# Designing a minibinder against a DUF6966 domain

A tryptophan, the only one in its chain, marks one edge of a mostly helical site on a DUF6966 domain-containing protein from Flavobacteriaceae. The site mixes nonpolar side chains with amides and borders a glycine-rich loop. The binder is a 93-residue helical miniprotein.

Target sequence: MKQILQDILEILKTVGERQWIPVFENFILGMEISKSKELKKNIRMIYGGVGSFNDLVLYQNGQLCHKENTMLDELRRKLFKRITE

Starting binder: MTIQATLEEFIFRLSNARSSREIEEANRWLEEALSSATWEEIEAALSRLSRDQKESLIDLFRRAERQARKEGREYSLGPIAANLYFAALRALQ

Backbone model:
């Protein structure tokens, strides 16, 4: 789970998705200090509909980031599997 | 309006929300109101809230999630609301 969170964070930093970066920095910190159950519950709160992490589409300088969005789609699915196991 | 005042207004709006739709409206308002603020600025404003205000914020987010589930709706947080909730949790740890 930690590697998935780190991979997501690196994508967010690469494209400059400023608002989501601190959310994932917080999750990675939570891997160090929080109970696994509590962390998974908190991560589930960003999976949803409009405006959630699940609805995030990556742009850089107004242009769609095709490669990064494809990578993010895979990582989102992997993360969801890990927090629902 | 200051960032601190915006956080206090968010607590007020969320406390008065009666439905999942009103909760979504409050969350959306927060994301728009703070869209130009850095997380560092938002975190500083959060630190100036009282312990009671931070506890209220946590309770209101949890109540909002329960209300959405009661209505059979997805509960979703944008990045500012999510980070605010998690920072409040850390502050009271």
């Amino acid at each position: 789970m930690k590697q998935i969170l780190q991979d997501i964070l690196e994508i967010l930093k690469t494209v400059g998705e400023r608002q989501w970066i601190p959310v994932f920095e917080n999750f990675i910190l939570g891997m160090e200090i929080s109970k696994s159950k509590e962390l998974k519950k908190n991560i589930r709160m960003i999976y949803g509909g409009v405006g959630s992490f699940n609805d995030l589409v990556l742009y850089q300088n107004g242009q769609l980031c095709h490669k990064e969005n494809t990578m993010l789609d895979e990582l989102r699915r992997k993360l969801f599997k890990r927090i629902t196991e | 309006m200051t960032i601190q005042a915006t956080l206090e207004e968010f607590i007020f709006r969320l406390s008065n929300a009666r439905s999942s739709r009103e909760i979504e409206e409050a969350n959306r308002w927060l994301e728009e109101a703070l869209s130009s603020a850095t997380w560092e600025e938002i975190e500083a404003a959060l630190s100036r809230l009282s312990r009671d205000q931070k506890e209220s914020l946590i309770d209101l987010f949890r109540r909002a999630e329960r209300q959405a589930r009661k209505e059979g709706r997805e509960y979703s947080l944008g990045p500012i609301a999510a980070n605010l909730y998690f920072a409040a949790l850390r502050a009271l740890q």

All structures and outcomes here come from modelling, and none has been checked in the lab. Each mutant is built on and compared with the baseline, the best design up to that point. Substituted residues always belong to the binder.

## Helix 5 and the loop before it

The first mutant changes Ala37 to Thr, Ser76 to Trp and Tyr85 to Trp. Ala37 has no steady contact, Ser76 lies against the target's Gly48, and Tyr85 rests on its Met45. Predicted binding is far weaker. The model finds no reliable placement for the binder, possibly because the bulky indoles do not fit.

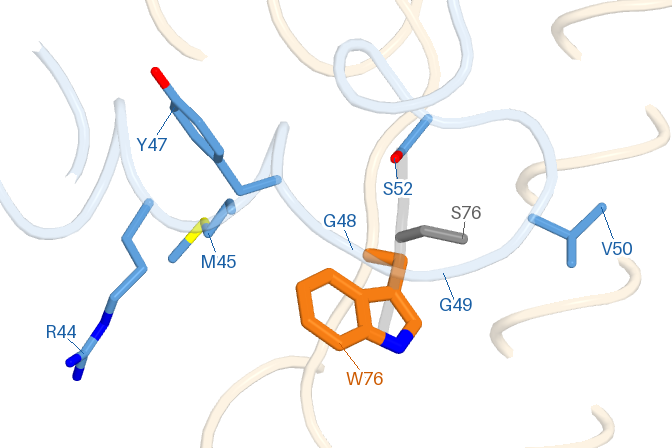
Ser76 to Trp near the target's Met45, Tyr47 and Gly48, with the old side chain gray, the new one orange and target residues blue. These views use one predicted model apiece and draw its polar contacts as dashes; the description keeps to bonds found in a majority of the models.

Next come Ser35 to Ala, Asn83 to Phe and Tyr85 to Lys. In that order, the originals graze the target's Gln19, sit against its Pro22 and Val23, and cover its Met45. This is a much poorer predicted binder, with no convincing docked position. Crowding at 83 or a charge beside the methionine could be responsible.

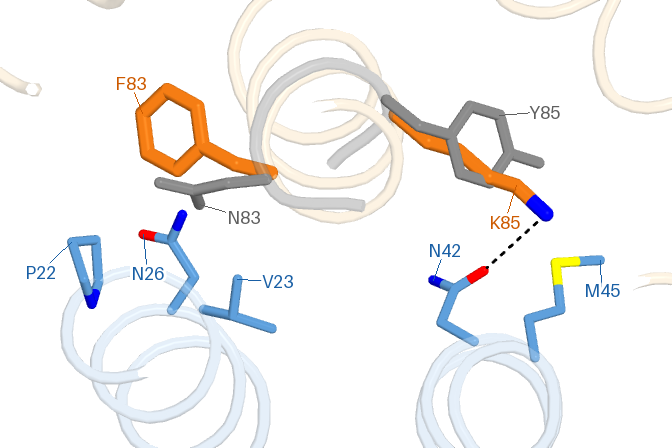
Asn83 to Phe and Tyr85 to Lys, with the target's Pro22, Val23, Asn26 and Met45.

Phe86 to Tyr adds a hydroxyl to a ring that nestles against the target's Asn26, Phe27 and Asn42. Predicted binding weakens. The tyrosine keeps Phe27 and Asn42 and hydrogen-bonds to the latter's backbone, but leaves Asn26, which bonds to binder Asn83. The new bonds apparently do not repay putting a polar group in this spot.

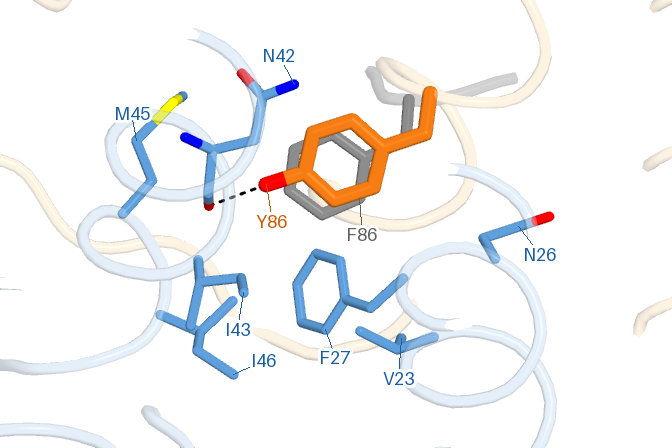
Phe86 to Tyr among the target's Asn26, Phe27 and Asn42.

Leu34 to Ile, Pro79 to Ala and Ile80 to Gly all alter neighbors of the target's Gln19. Leu34 brushes it, Ile80 leans on it, and Pro79 meets both it and Trp20. The mutant is a poorer predicted binder. Ala79 keeps the proline's partners, but positions 34 and 80 lose touch. Lost packing or a floppier helix may outweigh new hydrogen bonds from binder Asn83 to the target backbone.

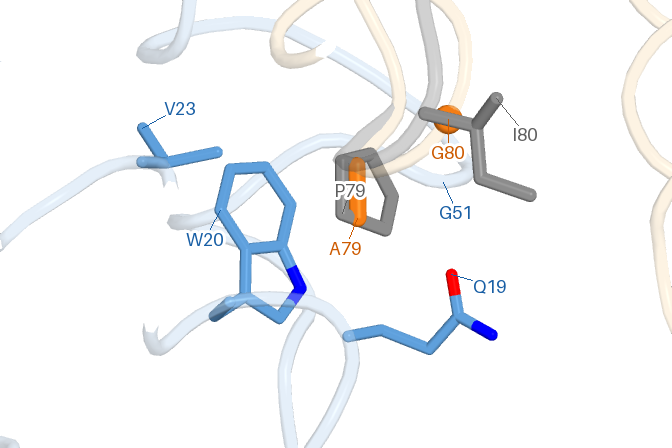
Pro79 to Ala and Ile80 to Gly beside the target's Gln19 and Trp20.

Another mutant combines Asn27 to Leu, away from the interface, Ser35 to Ala, at the fringe of the target's Gln19, and Ser76 to Thr, against its Gly48. Predicted binding is weaker. Thr76 additionally reaches the target's Ser52 and the other positions behave as before, so the contacts leave the drop unexplained.

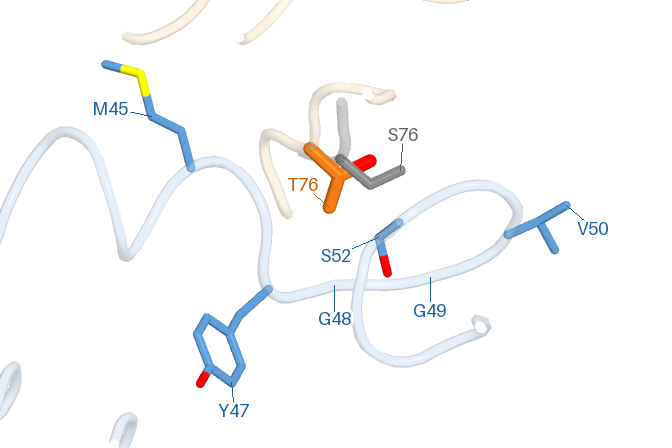
Ser76 to Thr near the target's Gly48 and Ser52.

Ser76 to Val, on its own, removes the hydroxyl from the residue facing the target's Gly48. The result is a poorer predicted binder. Like threonine, valine touches the target's Gly48 and Ser52, so the extra reach evidently brings no benefit in this background.

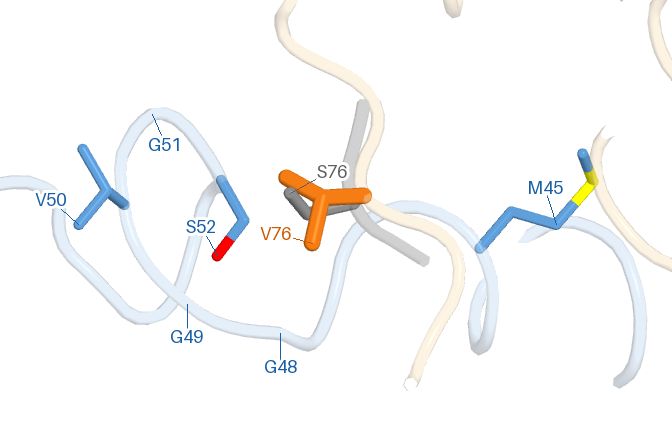
Ser76 to Val near the target's Gly48 and Ser52.

Ile80 to Leu moves the branch point of a side chain that rests on the target's Gln19. Predicted binding declines. Leucine loses that contact, and binder Asn83 bonds to the backbone of the target's Gln19 and Val23, just as in the Gly80 mutant. Isoleucine's particular shape seems to matter more than hydrophobicity alone.

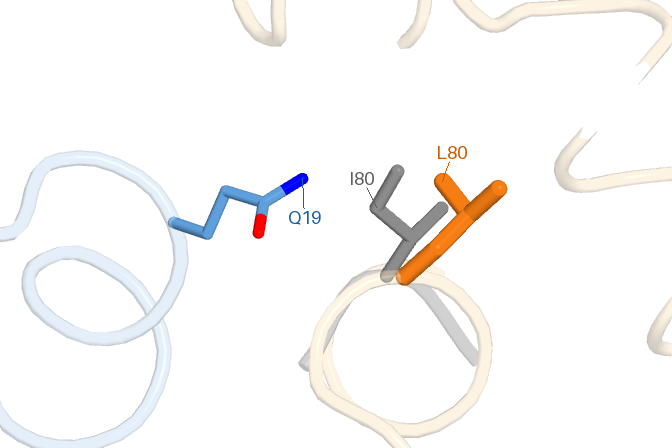
Ile80 to Leu beside the target's Gln19.

Gly78 to Val adds a side chain where the binder's loop skims the target's Trp20 and Gly51. Predicted binding is much weaker, and no dependable complex emerges. There may be no room for valine, or the loop may need backbone angles that suit glycine.

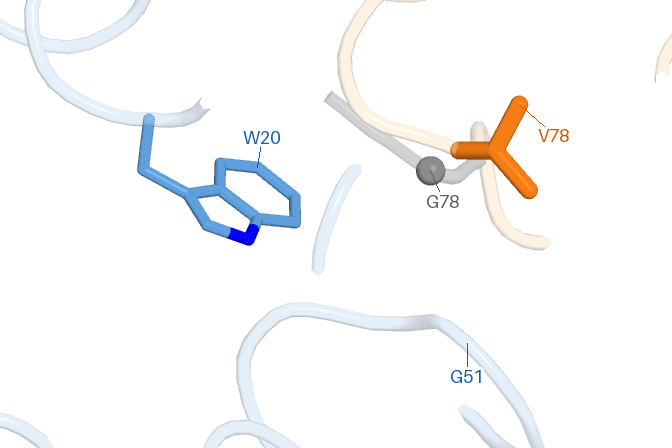
Gly78 to Val next to the target's Trp20 and Gly51.

## Around the target's Asn26 and Asn42

Phe86 to Tyr returns, now with Leu89 to Tyr and Arg90 to Lys. Phe86 sits among the target's Asn26, Phe27 and Asn42, Leu89 grazes its Asn42, and Arg90 hydrogen-bonds to its Asn26. This is a far poorer predicted binder, lacking a trustworthy binding mode. Tyr86 alone costs less, so the other substitutions probably add to the damage.

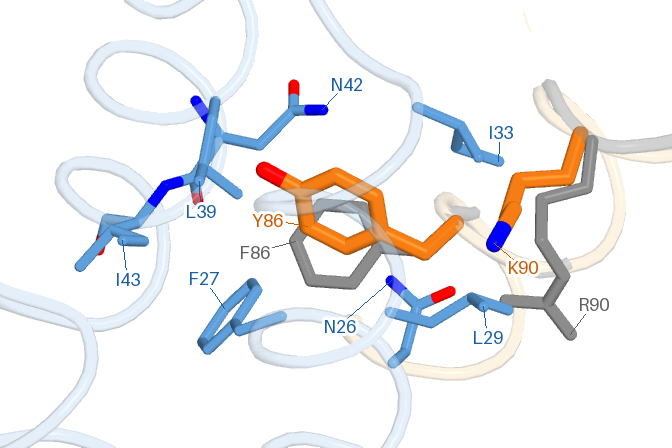
Phe86 to Tyr and Arg90 to Lys, laid onto the baseline's pose, with the target's Asn26, Phe27 and Asn42.

The next mutant carries Ser76 to Val, Leu89 to Gln and Arg90 to Asn, at positions that respectively meet the target's Gly48, graze its Asn42 and bond to its Asn26. Predicted binding is stronger, and all three substitutions enter the baseline. Gln89 hydrogen-bonds to the target's Asn42, while Asn90 bonds to both side chain and backbone of its Asn26 and lies against its Leu29 and Ile33. Val76 adds contact with the target's Tyr47, and binder Glu65 gains a salt bridge to its Lys41.

Amides both donate and accept hydrogen bonds, which makes them natural partners for asparagines. Since Val76 alone is unfavorable, the gain plausibly comes from positions 89 and 90, though neither is tested separately.

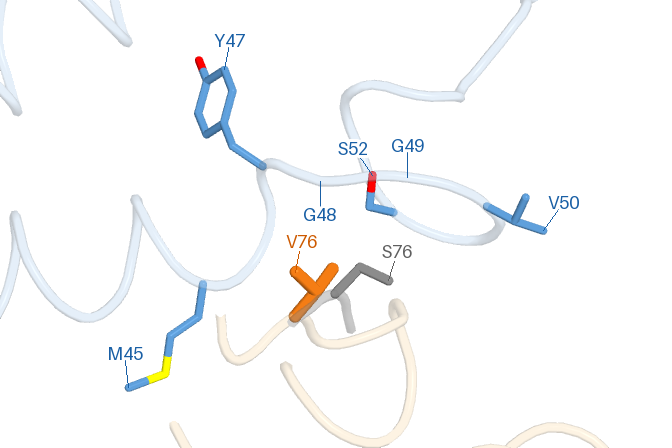
Ser76 to Val near the target's Tyr47, Gly48 and Ser52.

## From the target's Trp20 to Met45

Trp39 to Val, Pro79 to Asp and Phe86 to Ser come together. Trp39 touches the target's Pro22, Pro79 its Gln19 and Trp20, and Phe86 now its Val23, Phe27, Asn42 and Met45. Predicted binding falls sharply, and the model cannot settle on a complex. Exchanging nonpolar rings at 79 and 86 for small polar groups likely strips out important packing.

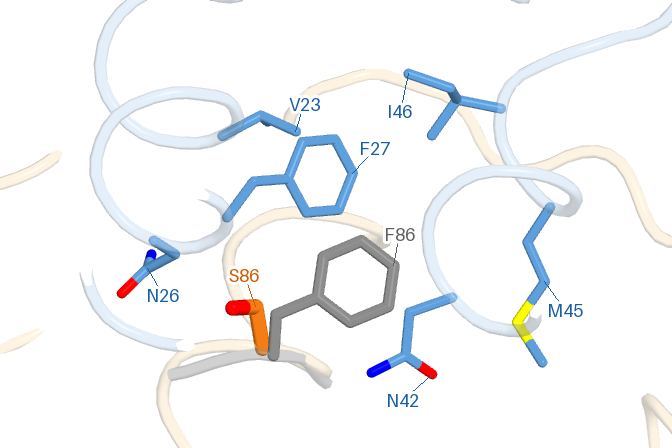
Phe86 to Ser, laid onto the baseline's pose, with the target's Val23, Phe27, Asn42 and Met45.

Pro79 to Arg replaces the compact ring beside the target's Gln19 and Trp20 with a long, charged chain. It gives a much poorer predicted binder. Arginine keeps both partners and even hydrogen-bonds to Gln19, but binder Ala82 and Asn83 lose their respective holds on the target's Val23 and Asn26. The larger residue may unseat helix 5.

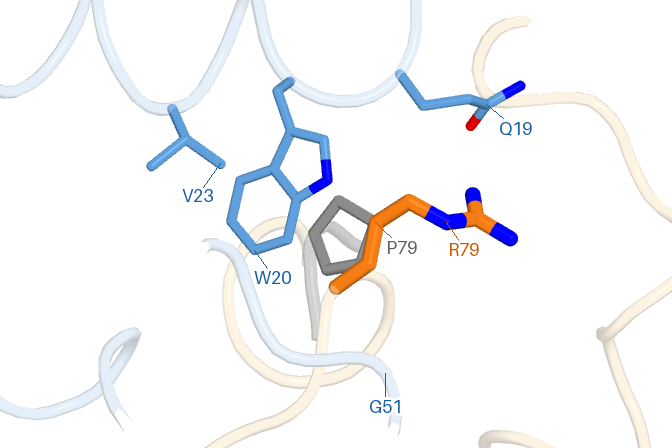
Pro79 to Arg against the target's Gln19 and Trp20.

A further mutant makes Val76 to His, Gly78 to Tyr and Phe86 to His. Val76 lies along the target's Tyr47 and Gly48, Gly78 skims its Trp20 and Gly51, and Phe86 occupies the patch around its Phe27. Predicted binding is far weaker, with no credible arrangement of the chains. As with valine, a side chain at 78 may be enough to cause this.

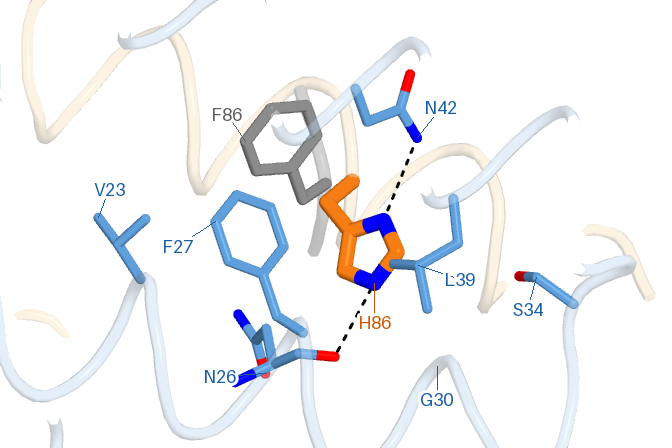
Phe86 to His near the target's Val23, Asn26, Phe27 and Asn42.

Leu77 to Met, Pro79 to Phe and Tyr85 to Gln follow. Leu77 and Tyr85 both press on the target's Met45, Leu77 also shares a backbone hydrogen bond with it, and Pro79 meets the target's Gln19 and Trp20. The mutant is a far poorer predicted binder and cannot be docked with confidence. Bulk at 79 and looser cover over the methionine are both possible causes.

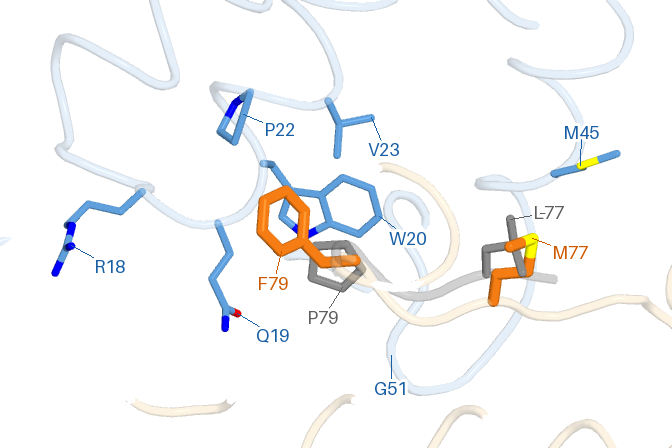
Pro79 to Phe and Leu77 to Met, laid onto the baseline's pose, with the target's Gln19, Trp20 and Met45.

Ala87 to Ser puts a hydroxyl on a residue that only brushes the target's Asn26. This makes a better predicted binder, and Ser87 joins the baseline. The serine hydrogen-bonds to Asn26, and binder Phe86 regains contact with that residue. A small polar group seems to supply a partner for the amide without crowding its neighbors.

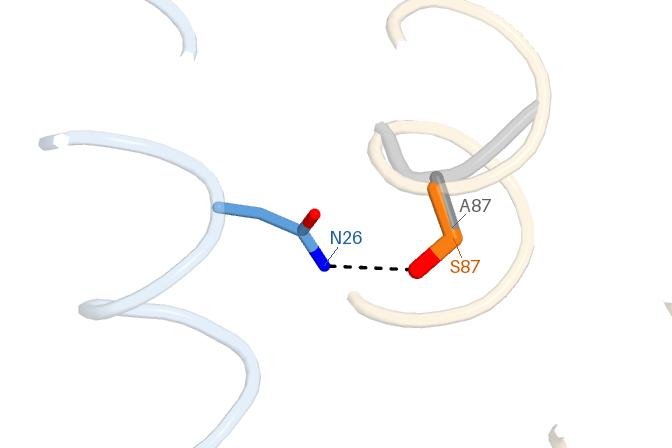
Ala87 to Ser beside the target's Asn26.

## The rim and the central patch

Asn16 to Glu and Ser20 to Ala, both without steady target contacts, accompany Trp39 to Ala, which trims a residue resting on the target's Pro22. Predicted binding strengthens, and all three are carried forward. Ala39 still touches Pro22, and the backbone of binder Ala37 now hydrogen-bonds to the target's Gln19, although binder Asn83 loses its bond to the target's Asn26. Removing the indole may allow a closer approach, but the two distant substitutions could contribute too.

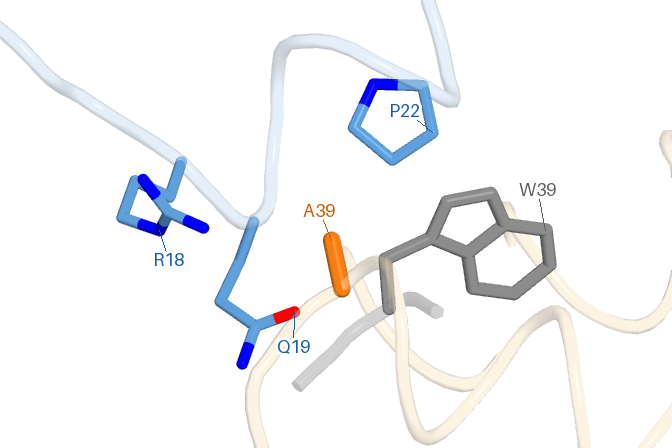
Trp39 to Ala near the target's Arg18, Gln19 and Pro22.

Phe86 to His, this time alone, changes a ring that contacts the target's Val23, Asn26, Phe27, Asn42 and Met45. Predicted binding is much weaker. Histidine loses Val23 and Met45, and binder Ala37 gives up its bond to the target's Gln19. Taken with the tyrosine result, this suggests that the patch needs a wholly nonpolar ring.

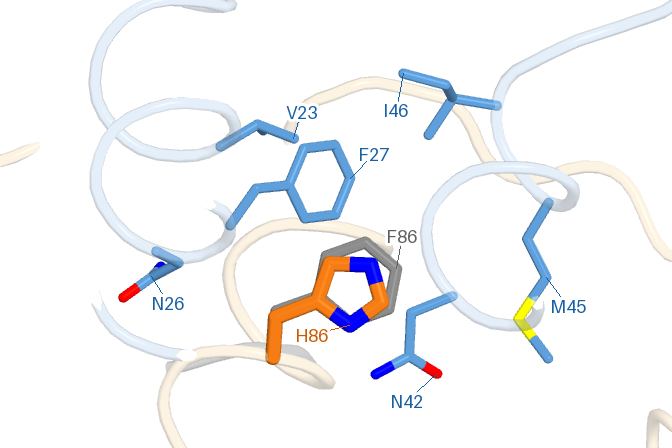
Phe86 to His among the target's Val23, Phe27, Asn42 and Met45.

Leu77 to Lys alters the residue that both packs against the target's Met45 and bonds to its backbone. The outcome is a far poorer predicted binder. The backbone bond survives, but neither Lys77 nor binder Phe86 packs against the methionine. Leucine's side chain probably holds this hydrophobic cluster together.

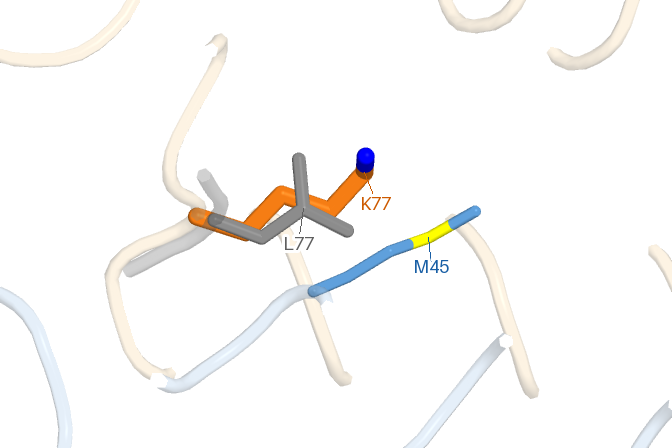
Leu77 to Lys beside the target's Met45.

Ala37 to Ile, Glu43 to Pro and Tyr75 to Arg all lie at the rim. Ala37 bonds through its backbone to the target's Gln19, Glu43 sits near its like-charged Glu25, and Tyr75 grazes its Met45. Predicted binding is weaker. The close like-charge pair disappears and Arg75 still grazes the methionine, but Ile37 loses the hydrogen bond. That loss, or proline distorting helix 3, may account for the decline.

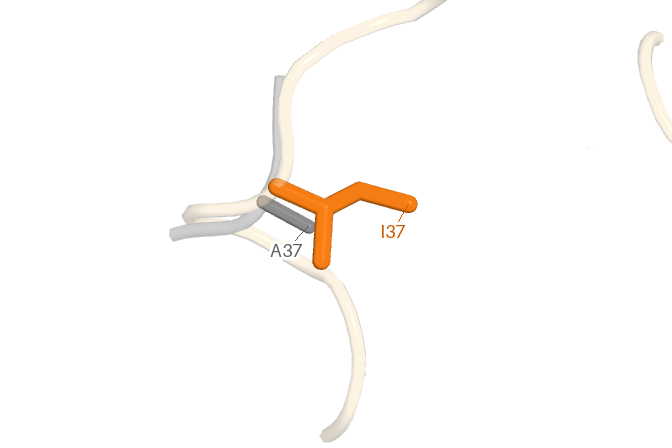
Ala37 to Ile, with no target residue close enough to be drawn.

## What the target wants

The best design carries Asn16 to Glu, Ser20 to Ala, Trp39 to Ala, Ser76 to Val, Ala87 to Ser, Leu89 to Gln and Arg90 to Asn. It is a far better predicted binder than the start, with a confidently modelled interface.

Final binder: MTIQATLEEFIFRLSEARSAREIEEANRWLEEALSSATAEEIEAALSRLSRDQKESLIDLFRRAERQARKEGREYVLGPIAANLYFSAQNALQ

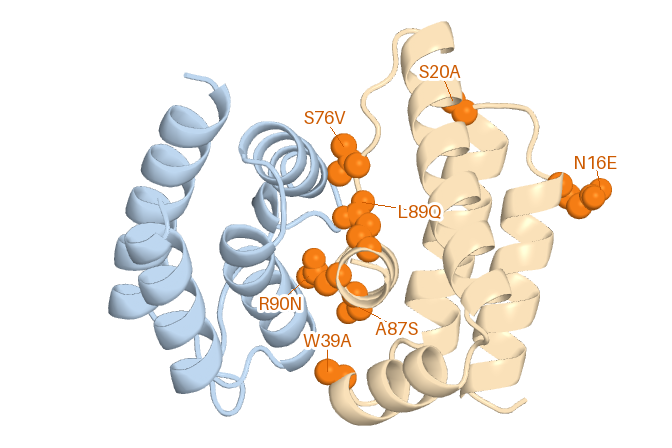
The final complex, with the target pale blue, the binder pale orange and side chains that differ from the start as orange spheres.

The predictions favor a nonpolar center, with binder Phe86 against the target's Val23, Phe27 and Met45, and binder Leu77 on that same methionine. Tyr85 also covers it, though that position is never varied alone. Near the target's Gln19 and Trp20, they favor keeping the binder's Gly78, Pro79 and Ile80.

Around this center, the model prefers neutral hydrogen-bonding side chains: Ser87 and Asn90 for the target's Asn26, and Gln89 for its Asn42. Alanine suffices at 39. The final model also pairs binder Glu40, Arg62 and Glu65 with the target's Arg18, Glu38 and Lys41, respectively, although no mutant tests these salt bridges.

The predictions argue against polar rings at 86, a charge at 77, and added bulk at 78 or 79. An extra hydrogen bond appears to help when it leaves the surrounding packing intact.